Scientist: The target is putative ripening-related protein 6 from Cryptomeria japonica.

Target sequence: MMMTMCTSASERRGRLTVNSFEKGGDGGGPSACDGHFHSNKEHWVALPPPTFHHNSNCFRKVKISARGKSTVATVIDECAKPCKDDIVDASESVWKALGVHPGSNDFGLMPITWHFIS

Starting minibinder: NAAIRALLADFGFDLDALDDEPLPEDAPPPGEKFYLRAKVDGDTVRIVLVMVNLTDPADRDAGRKVTRSTKSFSRFLARRFGVTVFLEVVEIQ

This is the structural model for those sequences.
Amino acid sequence: MMMTMCTSASERRGRLTVNSFEKGGDGGGPSACDGHFHSNKEHWVALPPPTFHHNSNCFRKVKISARGKSTVATVIDECAKPCKDDIVDASESVWKALGVHPGSNDFGLMPITWHFIS
Amino acid sequence: NAAIRALLADFGFDLDALDDEPLPEDAPPPGEKFYLRAKVDGDTVRIVLVMVNLTDPADRDAGRKVTRSTKSFSRFLARRFGVTVFLEVVEIQ
């Protein structure tokens, strides 16, 4: 309902970090949402505990904007320290969709705006 | 140096702890289940992740996630600033 969605259109200020969702990545386990590993070629994000909210936001879509570009990604996991409350921890494909390649000085941490898409 | 220290502090790393009396098994924890310490020494950053009392399966799952996030952050620091990062994970209790 449009009235119940009004807060979901609010832009949040945050910072984008990079994460591997694949098996054999950074030593983390499978997704907290579905127990599976996922390809970094797909648009995935992990959210900090306050925004992940005990799996209740699993599989929701987020719109992420930076540098005049936007993309959509799916919430698939929870991140933790040093994952600050303003972090969106995204796969490499999300970074590329926002125009940031792995060799860029900005890759791995940059300011973004974002919101949930209902 | 100053940029790295500012970023570590922003992300919740305790910058003063590594030169304290070391963390023996009986040292009081900082009141948190997962505690991040760091020291910047020239072109070297030493990070210690301390995990407290991981007997519950949920705590062990959270510990794996904190370890993953800390490793990812460490690689970012090394890449962005051209520093060598050493990460140590310590479990107590």

Every structure and outcome here is a computed prediction, with no binding measurements behind it.

Scientist: In the binder's second helix, R75 forms a salt bridge with the target's D26. What does R75->Y do?

Colleague: It ranks about the same, so the starting design remains the template. Tyrosine finds no steady partner, and binder R68 also leaves D26. That salt bridge appears dispensable here.

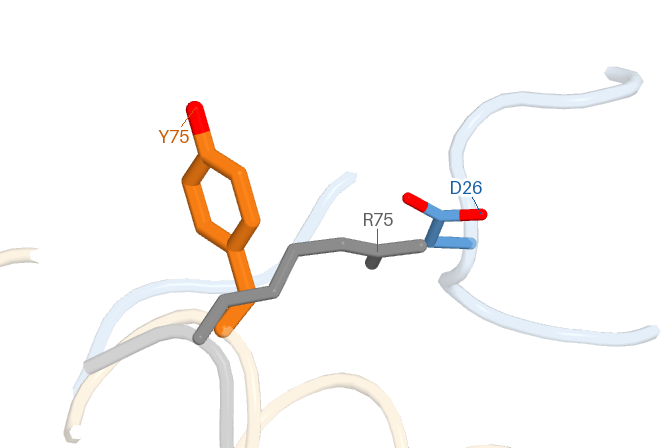
R75->Y near target D26, with the old side chain gray, the new one orange and target residues blue. Each close-up shows one of several predicted models, with close polar atoms joined by dashes; the text goes by what most predictions agree on, which may be fewer bonds.

Scientist: S69, in the same helix, hydrogen-bonds to the backbone of target A80. What about S69->A?

Colleague: Predicted binding is essentially unchanged, and the template stays. Alanine only grazes target A80, K81 and P82, and binder V66 loses touch with K81. The hydroxyl seems to contribute little.

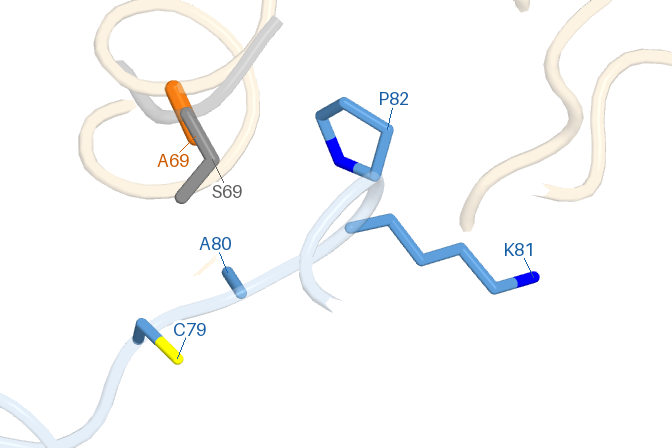
S69->A beside target C79, A80, K81 and P82.

Scientist: L7, in the binder's first helix, rests against target L109. How does L7->F fare?

Colleague: It ranks lower. Phenylalanine still meets L109, so the contacts don't explain the drop, though the ring may be too bulky.

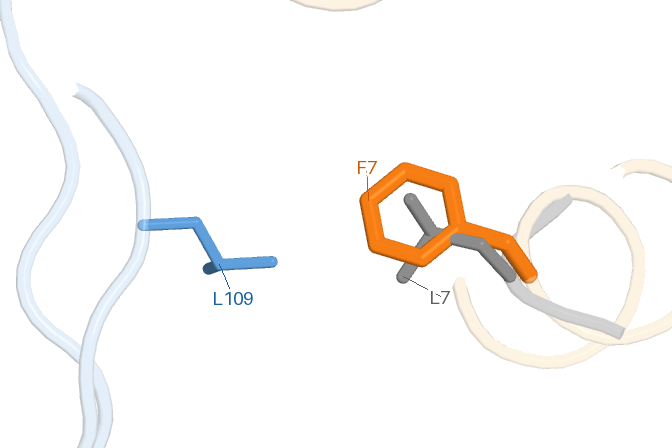
L7->F with target L109.

Scientist: R80, in the binder's second helix, hydrogen-bonds to the backbone of target N105. And R80->F?

Colleague: That is predicted to bind worse. The ring merely brushes target N105 and F107 through L109, and binder F11 loses L109. Phenylalanine's side chain cannot donate a hydrogen bond, which probably matters along this loop.

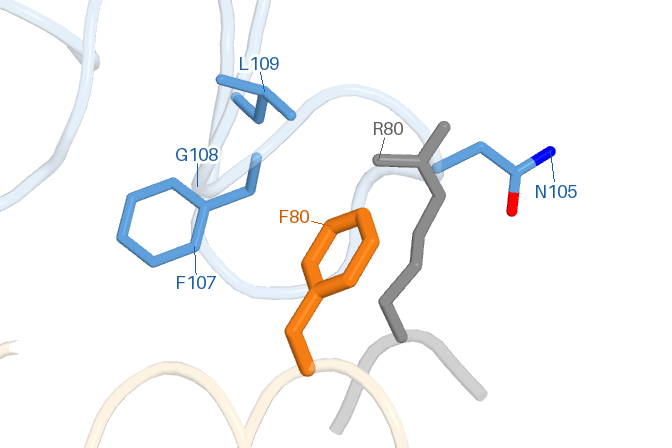
R80->F beside target N105, F107, G108 and L109.

Scientist: F13 sits in a binder loop, against target P82. What happens with F13->N?

Colleague: A large predicted loss, with no reliable placement of the binder. Aromatic rings stack well on proline, and a small polar amide is probably a poor replacement.

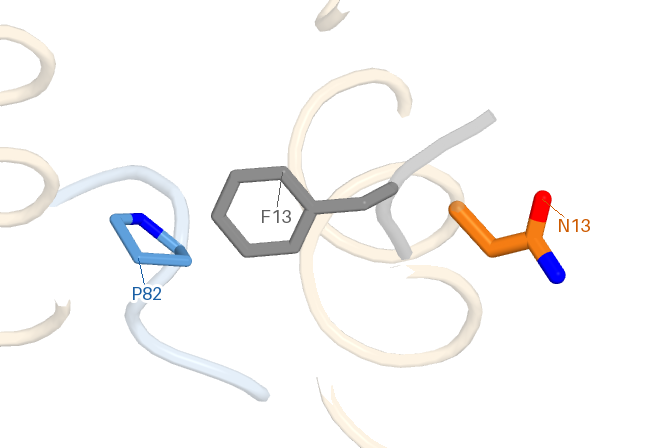
F13->N near target P82, with the variant overlaid on the template's pose.

Scientist: F11, in the binder's first helix, contacts target R15, P82, K84, I87 and L109. What about F11->P?

Colleague: It ranks far lower, and the binding arrangement becomes uncertain. Proline removes a broad packing surface and may also distort the helix.

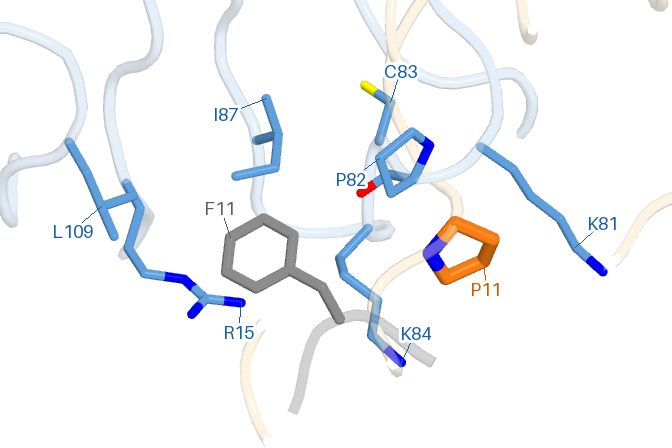
F11->P overlaid on the template's pose, among target residues including R15, P82, K84, I87 and L109.

Scientist: F76, in the binder's second helix, lies against target G108 and L109. What does F76->S do?

Colleague: It is predicted to bind better and becomes the template. Serine nestles against target T17 and hydrogen-bonds to the V18 backbone. Binder R68 trades D26 for G29 and the P30 backbone, binder K65 switches its salt bridge from D77 to E78, and binder F11 loses L109. Removing the ring plausibly lets the helix settle against the target's strand.

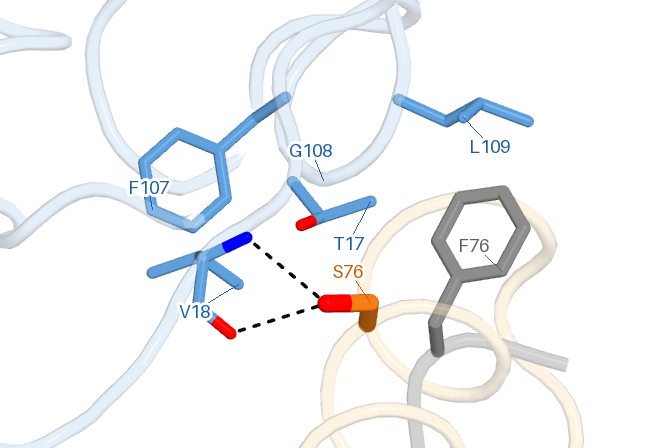
F76->S among target T17, V18, F107, G108 and L109.

Scientist: In this template, K71 of the second helix leans on target D26. How about K71->Q?

Colleague: Predicted binding is much weaker, with no convincing pose. Losing a positive charge near the aspartate may contribute, although the original contact was not a salt bridge.

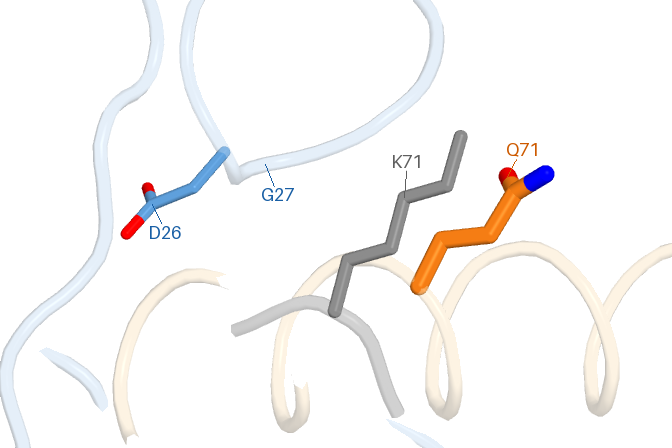
K71->Q near target D26 and G27.

Scientist: L36, on the binder's first strand, sits against target K81 and P82. And L36->R?

Colleague: It ranks far lower and has no dependable docking position. Arginine likely spoils a nonpolar contact while bringing positive charge close to K81.

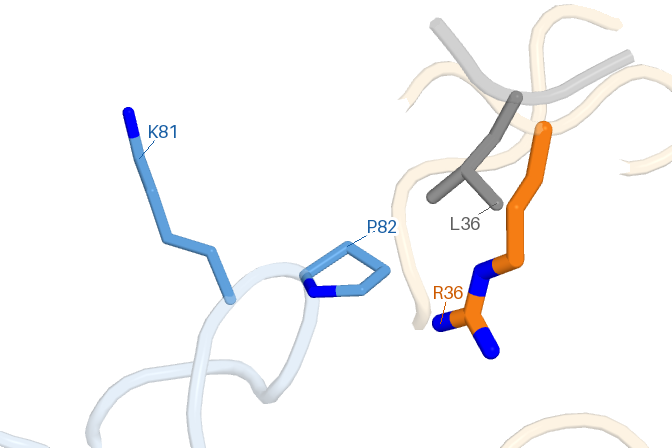
L36->R beside target K81 and P82.

Scientist: F73, in the binder's second helix, also touches target P82. What comes of F73->Y?

Colleague: It is predicted to diminish binding sharply, leaving the complex poorly defined. The added hydroxyl may have neither room nor a hydrogen-bond partner there.

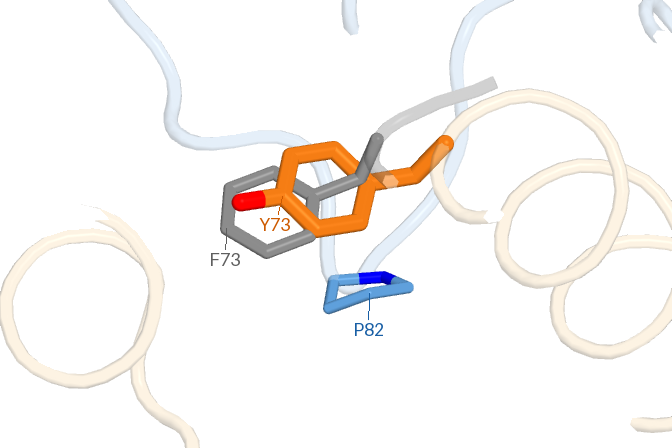
F73->Y with target P82.

Scientist: Its neighbor S72 now hydrogen-bonds to target N19, D89 and the V18 backbone. What about S72->V?

Colleague: That is predicted to bind far worse. Valine touches V18 but cannot make those bonds, which is the likely cost. Binder R68 also loses G29 and P30, and binder K65 returns from E78 to D77.

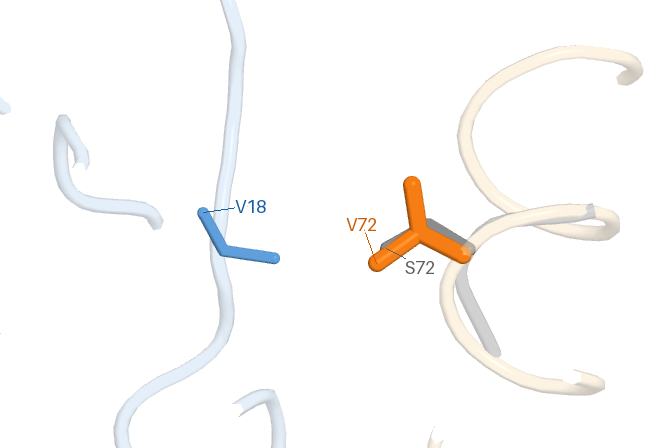
S72->V near target V18, with the template binder overlaid on the variant's pose.

Scientist: Binder R80 now runs along the target loop from N105 to L109, hydrogen-bonding to its backbone. How does R80->Q fare?

Colleague: It ranks much lower. Glutamine keeps the bonds to N105 and L109 but loses D106, F107 and G108, and binder S76 leaves T17. Hydrogen bonding alone seems insufficient without arginine's reach and charge.

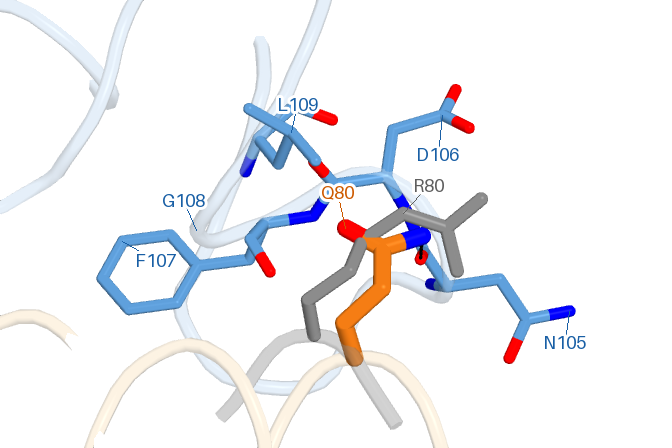
R80->Q along target residues N105 through L109.

Scientist: Binder F11 currently contacts target R15, P82, K84 and I87. What does F11->L do?

Colleague: The predicted loss is large. Leucine retains only K84. Binder K71 loses D26, while binder R68 gains a bond to the E78 backbone. As with proline, the side chain seems too small to span this patch.

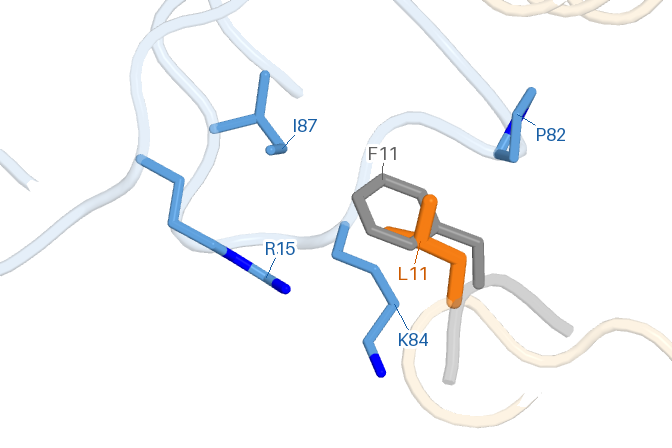
F11->L among target R15, P82, K84 and I87.

Scientist: And F13->Y, where the binder's loop meets target P82?

Colleague: It is predicted to bind much more weakly. Tyrosine still meets P82, but binder R68 loses G29, and binder S72 and R80 lose their bonds to N19 and F107. The hydroxyl may nudge the whole binder out of position.

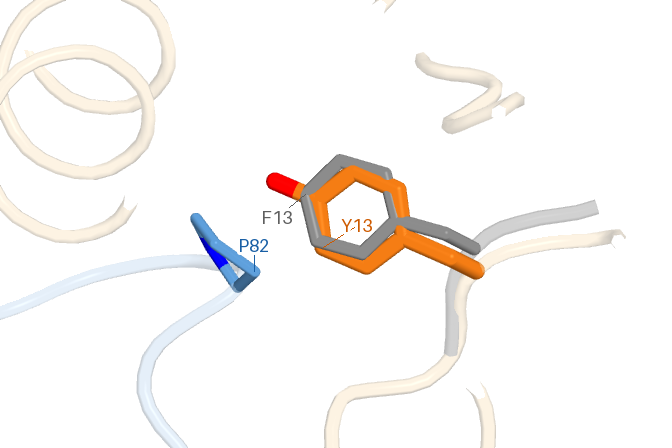
F13->Y with target P82.

Scientist: E32, in a binder loop, now only skims target K81. What about E32->R?

Colleague: It ranks far lower, without a trustworthy pose. So faint a contact hardly explains that, but reversing the charge could repel K81.

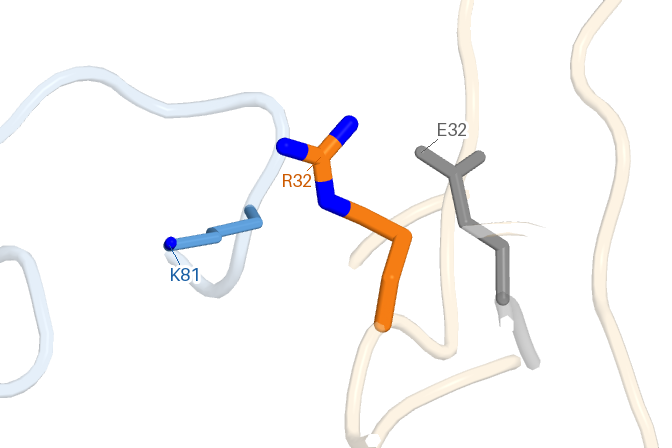
E32->R near target K81.

Scientist: V66, in the binder's second helix, rests on target K81. What happens with V66->E?

Colleague: Predicted binding falls steeply. Glutamate touches K81 without forming a salt bridge, and binder K71 loses D26. The position may face lysine's nonpolar stem, where a charge would be costly.

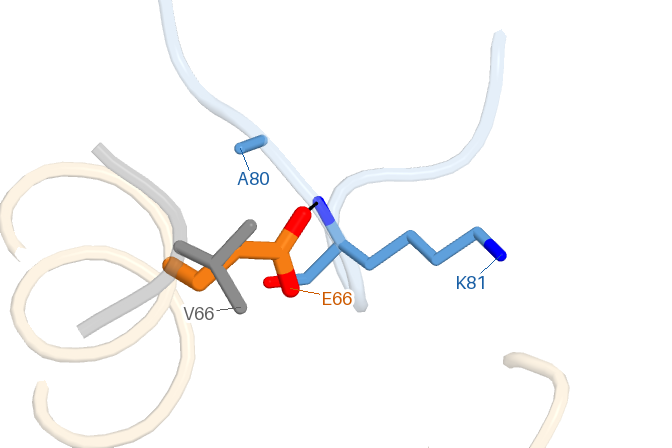
V66->E beside target A80 and K81.

Scientist: How does F13->M change the binder loop's contact with target P82?

Colleague: It ranks much lower, and the binder's placement is unresolved. Together with asparagine and tyrosine, this suggests the site needs a flat, wholly nonpolar ring.

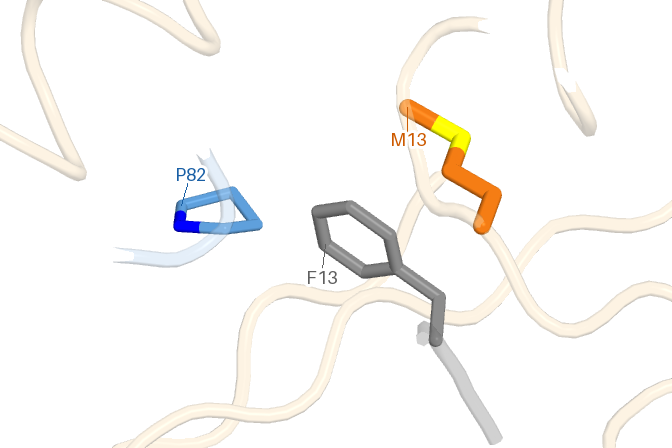
F13->M with target P82.

Scientist: What about R80->N, where the binder follows the target's N105 to L109 loop?

Colleague: Another large predicted loss. Asparagine only glances off that loop. Binder R68 and S72 lose their bonds to P30 and D89, and binder S76 leaves T17. The side chain is probably too short to anchor this end of the helix.

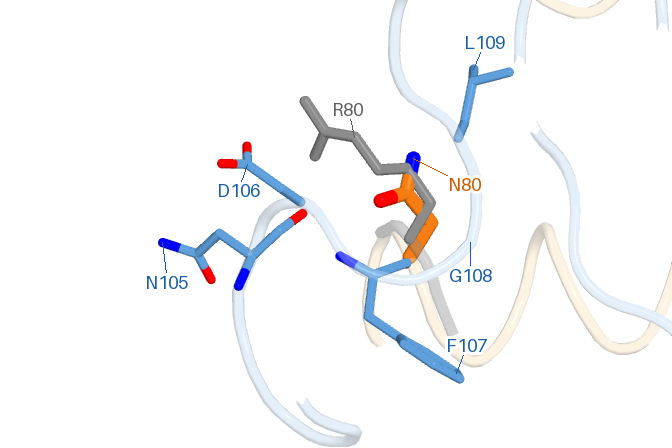
R80->N along target residues N105 through L109.

Scientist: Binder L7 still rests against target L109. What does L7->I do?

Colleague: It is predicted to boost binding and becomes the template. Isoleucine keeps the L109 contact, while binder K65 loses its salt bridge to E78. The contacts don't explain the gain, but given the phenylalanine result, a compact branched shape may fit best.

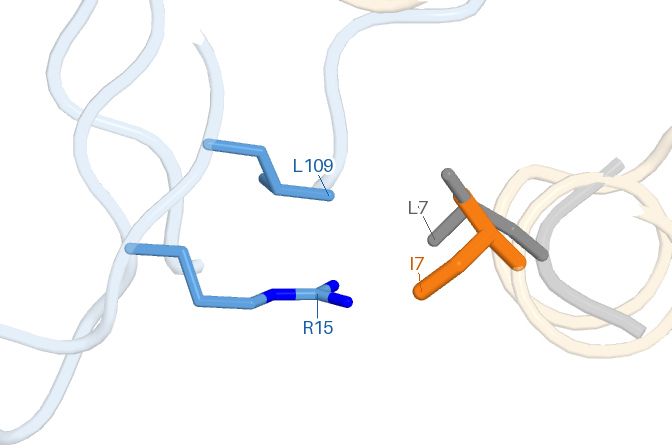
L7->I near target R15 and L109.

Scientist: Which design is best overall?

Colleague: The one carrying F76->S and L7->I. It ranks far higher than the start, and its interface is predicted with confidence.

Best design: NAAIRAILADFGFDLDALDDEPLPEDAPPPGEKFYLRAKVDGDTVRIVLVMVNLTDPADRDAGRKVTRSTKSFSRSLARRFGVTVFLEVVEIQ

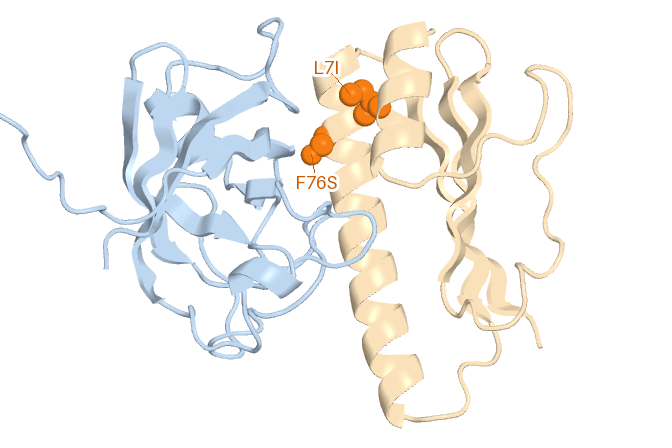
The final complex, with the target pale blue, the binder pale orange and side chains that differ from the start as orange spheres.

Scientist: So what does this target want from a binder?

Colleague: The predictions favor nonpolar packing around target K81 and P82, supplied by binder F13, L36, V66 and F73. Binder F11 covers target R15, K84 and I87, and isoleucine at binder position 7 suits target L109.

They also favor small polar side chains at binder positions 72 and 76, where serines reach the backbone of target V18, and S72 adds N19 and D89. Binder position 80 does best with arginine, which follows the N105 to L109 loop and forms a salt bridge with D106 in the final design. Binder K71 and E32 are worth keeping too, whereas S69 and R75 tolerated substitution in the starting design.

The predictions argue against tyrosine at binder positions 13 and 73, smaller side chains at 11, and phenylalanine at 7, 76 or 80. They also disfavor a charge at 36 or 66, or a positive one at 32, all near target K81.